The target is a bacterial tetratricopeptide repeat protein.

Target sequence: MEQEAEQCFQRALDIARAQEAKTFELRAATSLARLWQRQGKRDAARALLAPLYAWFTEGFDTSDLQDAKRLLDDLS

Starting minibinder: KKKKKKEEDEEEEEEEIEILLEALKELMDILKALLKYAKEEAAKNPGSPSSSSNRKSTIEAILELMDEASDAADQVEEKRRRRRRKKKKKKKG

In silico complex, binder last:
């Protein structure tokens, strides 16, 4: 169950990355990182989300980036 | 003491199921939005053969992934229903 869901997230990330759809990639990464955080996998969640969040230079007022920042703060 | 620990373990398992269902529902919403984006990008450049070929394959991959994510969510939901029936039986007696 859990492994199948993570595989689906990874494939979604790959597709969004190939499409250069950074907003969708961030949204998917935030959801997967939240799942990993609740499983106690804090290092993996941070390693996934932090570089992607750092890519952005604007749009920080959007809910997608605010959600990602909030989660990264909790992971630190 | 033993009864309290058992209830805490069951609550943790139920919380894990709920977390997983929520994550899969979020993924479905993301995939629906990504599908719409990919279709719009394909419509912008219909005369570009290499771009058009890649976007068609991408749309098919997204649709397949949506089916797989939906199946995964159904499996988790079925597990939740089975646990709730088992919980009801334990309240007898």
């Amino acid at each position: 169950m859990e492994q199948e869901a993570e595989q689906c997230f990874q494939r979604a990330l790959d597709i969004a990355r190939a499409q250069e759809a950074k907003t969708f990639e961030l949204r998917a990464a935030t959801s997967l990182a939240r799942l990993w955080q609740r499983q106690g996998k804090r290092d993996a969640a941070r390693a996934l989300l932090a570089p992607l969040y750092a890519w952005f230079t604007e749009g920080f007022d959007t809910s997608d980036l605010q959600d990602a920042k909030r989660l990264l703060d909790d992971l630190s | 003491k033993k009864k309290k620990k058992k209830e805490e373990d069951e609550e943790e398992e139920e919380e894990e199921i709920e977390i997983l269902l929520e994550a899969l529902k979020e993924l479905m919403d993301i995939l629906k939005a990504l599908l719409k984006y990919a279709k719009e990008e394909a419509a912008k450049n219909p005369g570009s053969p290499s771009s058009s070929s890649n976007r068609k394959s991408t749309i098919e991959a997204i649709l397949e992934l949506m089916d797989e994510a939906s199946d995964a969510a159904d499996q988790v939901e079925e597990k939740r229903r089975r646990r709730r029936r088992k919980k009801k039986k334990k309240k007898k007696g």

All structures and outcomes here are computed, so the comparisons reflect predicted interfaces rather than measured affinities.

The first step makes the replacements L20N and A69L in the binder. L20, on helix 1, rests against target E2 and L35, while A69, on helix 2, grazes target C8. The variant scores below the starting design, which remains the incumbent. L69 reaches C8 more fully, but N20 loses L35 and only brushes E2, so the lost hydrophobic contact may outweigh the gain.

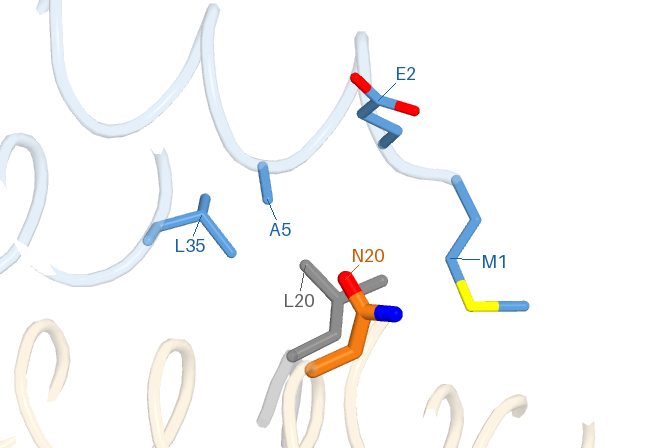
L20N beside target M1, E2, A5 and L35, with the old side chain gray, the new one orange and target residues blue. These views use one predicted model apiece and draw its polar contacts as dashes; the discussion ignores those that don't recur across predictions.

Next come L34I and L65I. Binder L34 lies against target I15, A16 and F24, and L65 against target C8, R11 and A12. Predicted affinity is much lower. I34 keeps only F24, and I65 trades A12 for I15. Isoleucine is as hydrophobic as leucine but branches nearer the backbone, which suggests that shape matters at one or both sites.

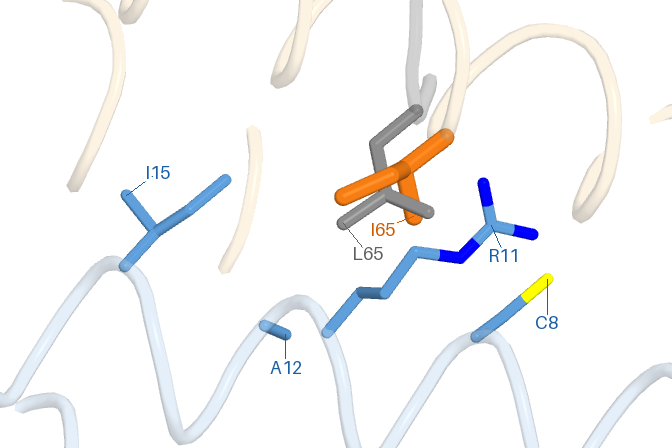
L65I among target C8, R11, A12 and I15.

E26F and L27P alter neighbors on helix 1. E26 hydrogen-bonds to target S31 and forms a salt bridge with target R34, while L27 sits on target C8 and F9. The calculation strongly disfavors the pair and cannot place the binder reliably. Proline probably disrupts the helix, and phenylalanine cannot supply glutamate's polar bonds, so either could be responsible.

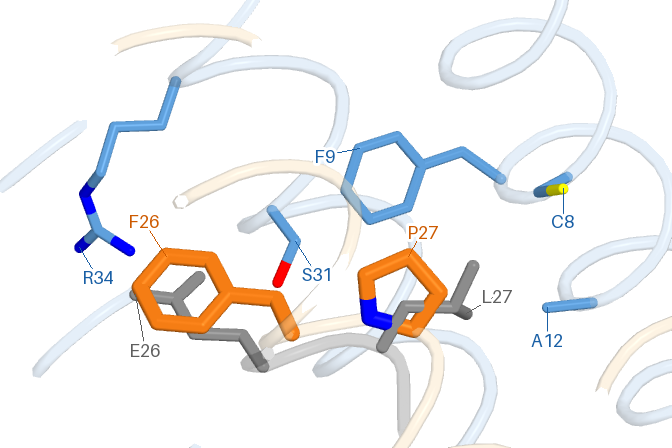
E26F and L27P with target C8, F9, A12, S31 and R34.

A33F and L65W enlarge two side chains: A33, which touches target F24, and L65, which meets target C8, R11 and A12. This design scores far below the incumbent. No dependable bound arrangement emerges, though one plausible explanation is that the rings need more room than the interface offers.

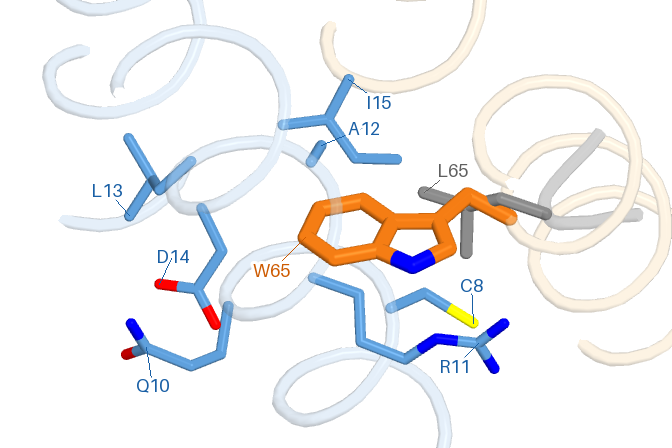
L65W, laid onto the earlier design's pose, with target C8, R11, A12, I15 and their neighbors.

The following step combines L31E, E68V and V76I. L31 skims target A12, E68 forms a salt bridge with target R11, and V76 contacts target M1. The modelled interaction gets weaker. I76 retains M1, E31 makes no lasting contact, and V68 gives up the salt bridge to touch target C8. The cost may come from that lost pairing or from placing a charge near a nonpolar surface.

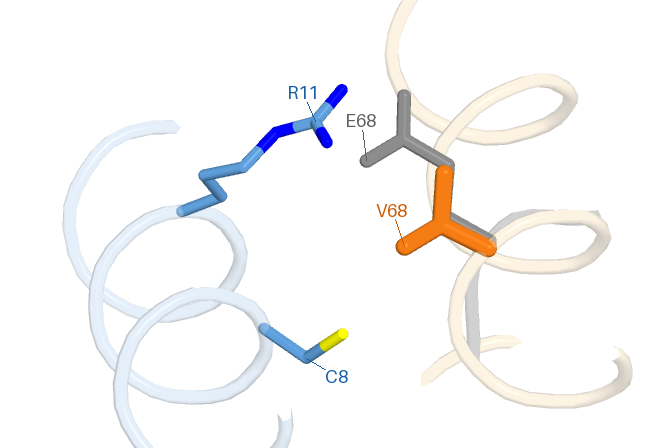
E68V next to target C8 and R11.

E68V appears again, now with L34T and V76L. In the incumbent, E68 pairs with target R11, L34 covers target I15, A16 and F24, and V76 meets target M1. The set is predicted to be deleterious. T34 reaches only F24, V68 makes just glancing contacts, and L76 keeps M1. Binder E64 takes over the bridge to R11, while A33 and Y37 leave F24 amid other shifts. Threonine may be too small and polar for this patch.

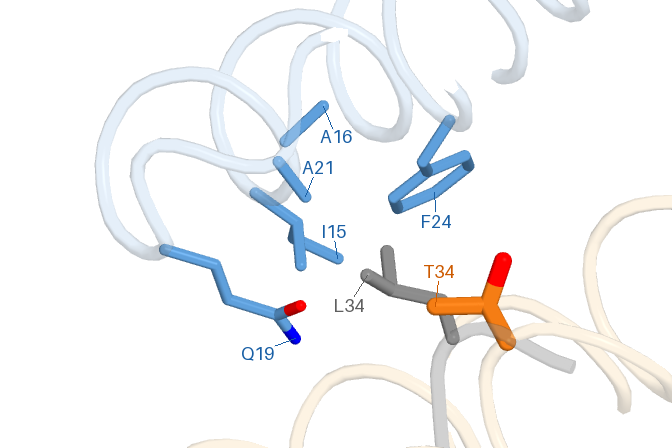
L34T facing target I15, A16, Q19, A21 and F24.

E68D shortens the acid paired with target R11, and A72L enlarges a residue with no consistent target contact. Predicted affinity is higher, and both replacements pass into the new incumbent. D68 preserves the salt bridge, while L72 reaches target M1, E4 and A5, although binder L34 slips off target A16. The added packing at 72 is the likelier source of the gain, but neither change is tested alone.

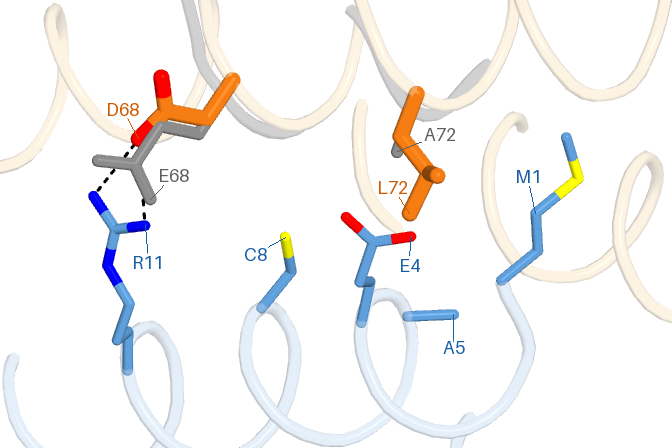
A72L and E68D with target M1, E4, A5, C8 and R11.

On that background, E22A, L24S and A33V replace residues that respectively form a salt bridge with target R38, touch target A5 and touch target F24. The modelled interaction gets much weaker. V33 still meets F24, but A22 and S24 disengage, and binder E26 abandons target S31 and R34 for R27. Losing a charge pair and a hydrophobic contact together probably loosens this stretch of helix 1.

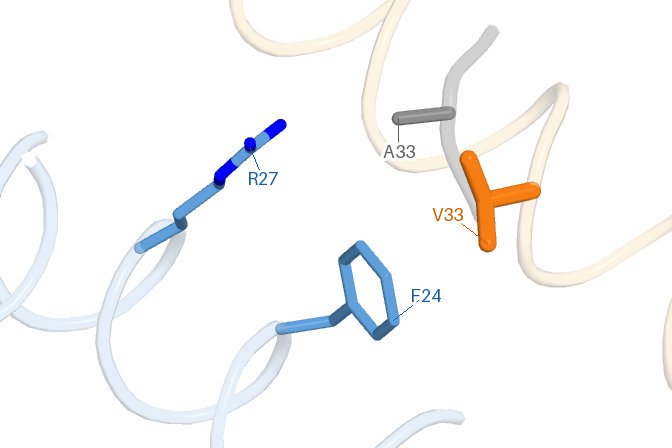
A33V near target F24 and R27.

Another step introduces E22R, I62F and K79R. E22 pairs with target R38, I62 leans on target I15, and K79 lies along target M1. The result scores below the incumbent. F62 and R79 keep their partners, but R22 has none, and binder T58 loses its hydrogen bond to target Q19. Reversing the charge opposite R38 is a likely cost, and the larger ring may explain why binder L34 leaves I15.

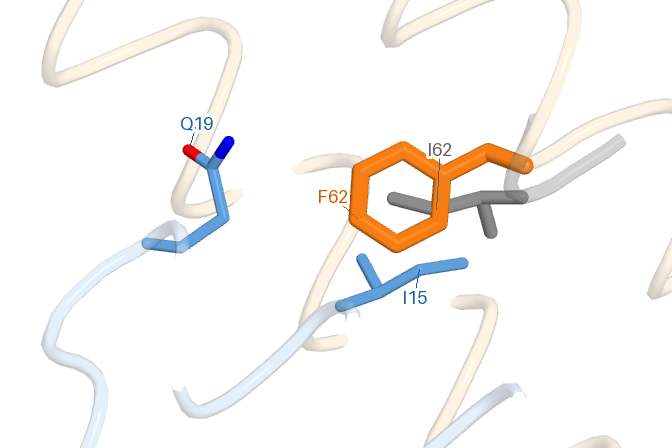
I62F alongside target I15 and Q19.

L65F and L72S change two leucines on helix 2, the first contacting target C8, R11 and A12 and the second target M1, E4 and A5. Together they are predicted to be severely deleterious, and the binder's position becomes uncertain. Serine presumably forfeits the packing at 72, while phenylalanine may crowd the site at 65.

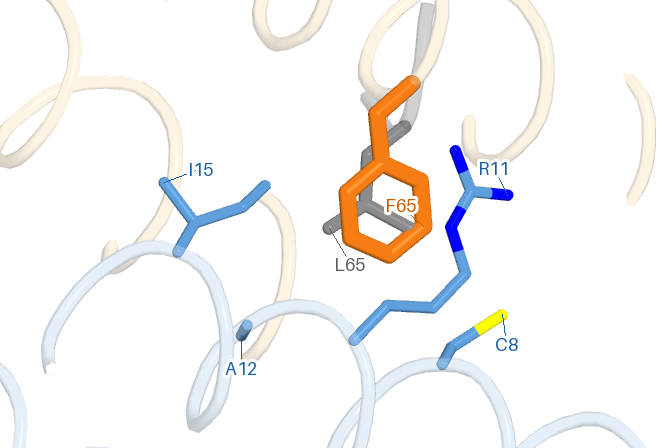
L65F with target C8, R11, A12 and I15.

A23L and E26D follow. A23 nestles against target F9 and L35, and E26 bonds with target S31 and R34. The calculation disfavors this combination. L23 adds contact with S31, but D26 only skims its partners, and binder L24 leaves target A5. Aspartate seems too short here, and the bulkier residue at 23 may push the helices apart.

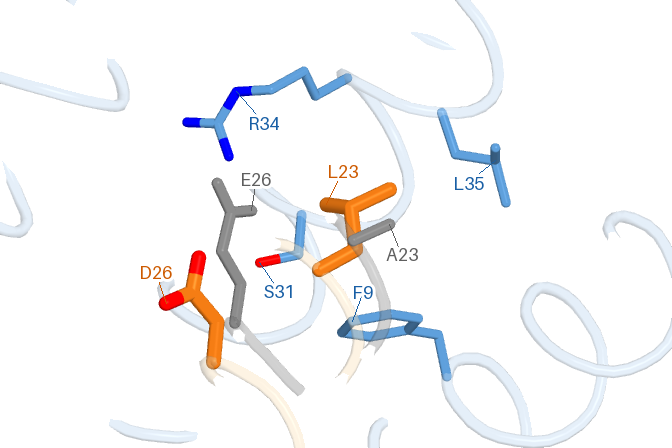
A23L and E26D opposite target F9, S31, R34 and L35.

The next replacements are A33V, A61F and L65E. A33 contacts target F24, A61 lightly touches target I15, and L65 occupies the patch at target C8, R11 and A12. Predicted affinity is far lower, and the model settles on no trustworthy complex. Burying a charge at 65 could be costly even with R11 nearby, and F61 may not fit.

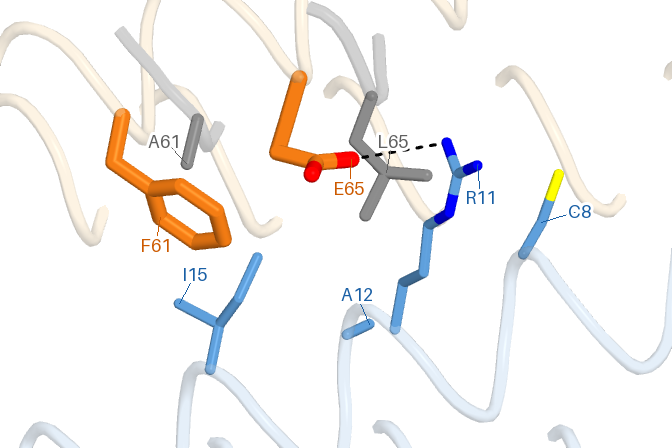
L65E and A61F beside target C8, R11, A12 and I15.

E22D shortens the partner of target R38, while L65K replaces the leucine lying on target C8, R11 and A12. The modelled interaction weakens. D22 loses the salt bridge, apparently for lack of reach. K65 keeps only R11, so a likely repulsion between positive charges takes the place of hydrophobic contact.

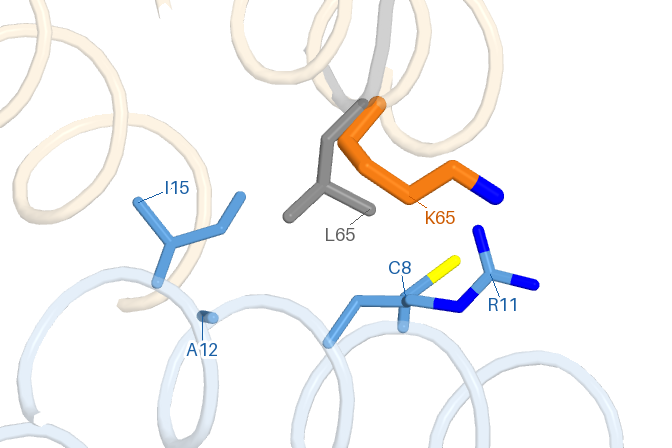
L65K near target C8, R11, A12 and I15.

I30D, L34F and A42L all fall on helix 1. I30 rests on target R27 and A28, L34 on target I15 and F24, and A42 makes no regular contact. The variant scores above the incumbent and succeeds it, carrying all three forward. D30 forms a salt bridge with R27 and a hydrogen bond to target S31, while F34 spreads over target I15, A16, A21 and F24. L42 stays out of contact. Both charge pairing and broader nonpolar coverage plausibly help, though their shares cannot be separated.

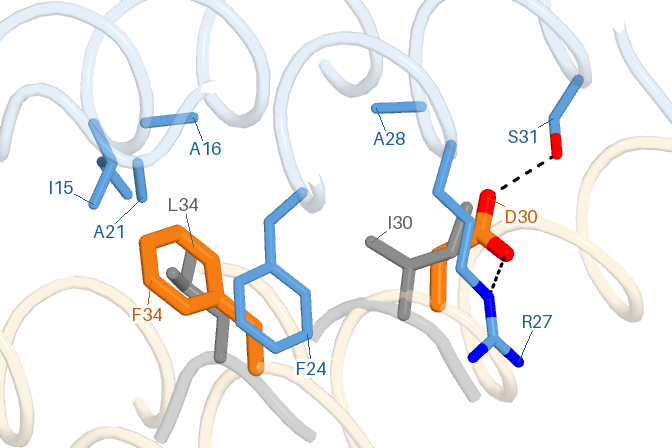
L34F and I30D with target I15, A16, A21, F24, R27, A28 and S31.

E16T and E64S remove two acids from this design: E16, which has no stable partner, and E64, which grazes target R11. The pair is predicted to be neutral and is not kept. T16 now touches target E2, and S64 remains at the fringe of R11, suggesting that both positions are peripheral.

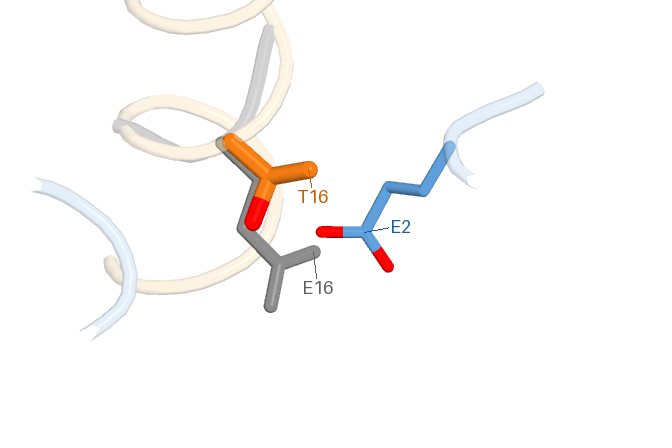
E16T next to target E2.

A further step makes I19F, A23L and R55N. I19 contacts target R38, A23 sits against target F9 and L35, and R55 is unengaged. Predicted affinity is lower. F19 adds target R34 and L35, L23 adds target S31, and N55 hydrogen-bonds to target Q19. However, binder E26 and D30 lose their hydrogen bonds to S31, and binder L24 again leaves target A5. The extra bulk may displace interactions worth more than those it creates.

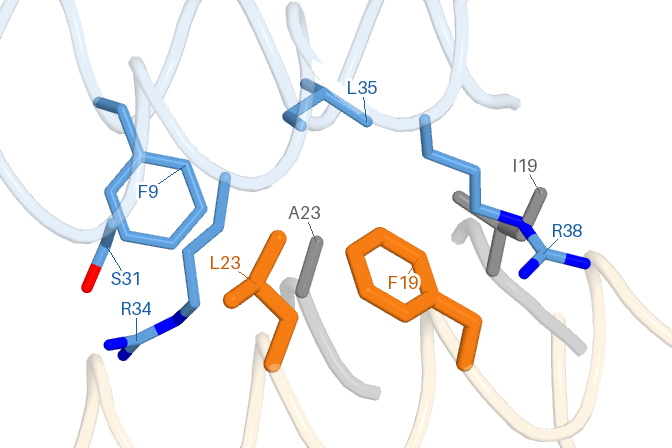
A23L and I19F facing target F9, S31, R34, L35 and R38.

I19F is then paired with A69M, at sites where I19 meets target R38 and A69 just reaches target C8. This variant is heavily disfavored by the calculation. F19 adds target L35 and M69 settles against C8, but binder A23, L24 and E26 lose their respective links to target L35, A5 and S31. Binder E16 also nears the like-charged target E2. Crowding is plausible, although the contacts do not fully explain the size of the drop.

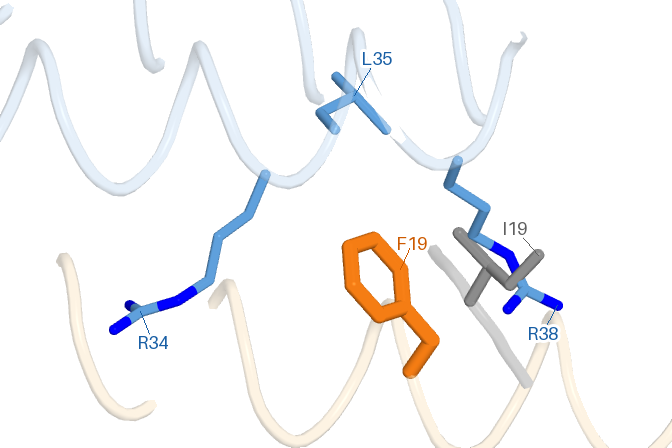
I19F among target R34, L35 and R38.

I62L and Q75K replace a residue lying on target I15 and another that brushes target M1. The modelled interaction is essentially unchanged, so the incumbent stays. L62 keeps I15, and K75 makes only faint contact with target M1 and E4. Either aliphatic isomer appears to serve at 62.

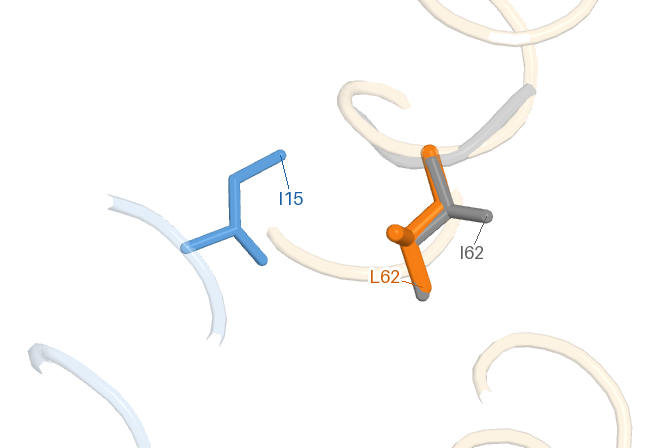
I62L beside target I15.

The best design overall carries I30D, L34F, A42L, E68D and A72L. It scores above the starting minibinder, and its interface is predicted with confidence.

Final sequence: KKKKKKEEDEEEEEEEIEILLEALKELMDDLKAFLKYAKEELAKNPGSPSSSSNRKSTIEAILELMDDASDLADQVEEKRRRRRRKKKKKKKG

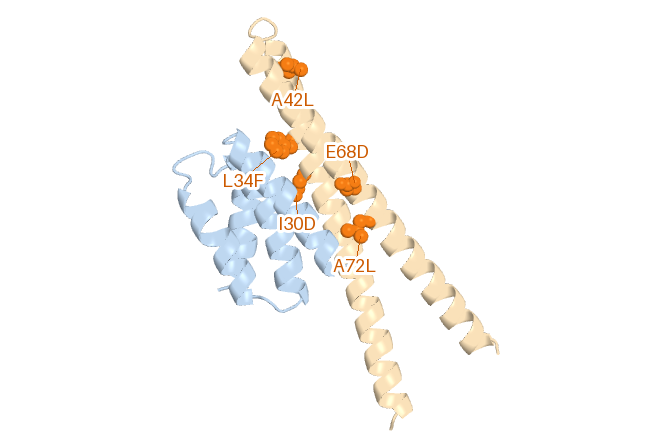
The final complex, with the target pale blue, the binder pale orange and side chains that differ from the start as orange spheres.

For this target, the predictions favor a hydrophobic face spanning two helices and bordered by acids. On the binder, that means leucine at 27 and 65 around target C8, leucine at 24 and 72 near target A5, and a broad nonpolar side chain such as phenylalanine at 34, between target I15 and F24. Acids at binder 22, 26, 30 and 68 meet target R38, R34, R27 and R11 respectively. Their length appears to matter: glutamate reaches at 22 and 26, whereas aspartate suffices at 30 and 68. Binder positions 16, 64 and 75 look tolerant, as does a conservative exchange at 62.

The predictions disfavor designs that replace binder L65, put isoleucine or threonine at 34, make 20 or 24 polar, introduce proline at 27, or add bulk at 19, 23, 33 or 69. These cautions are inferred from combined replacements. Added bulk looks most promising where it fills open space while preserving the salt bridges and hydrogen bonding to target S31.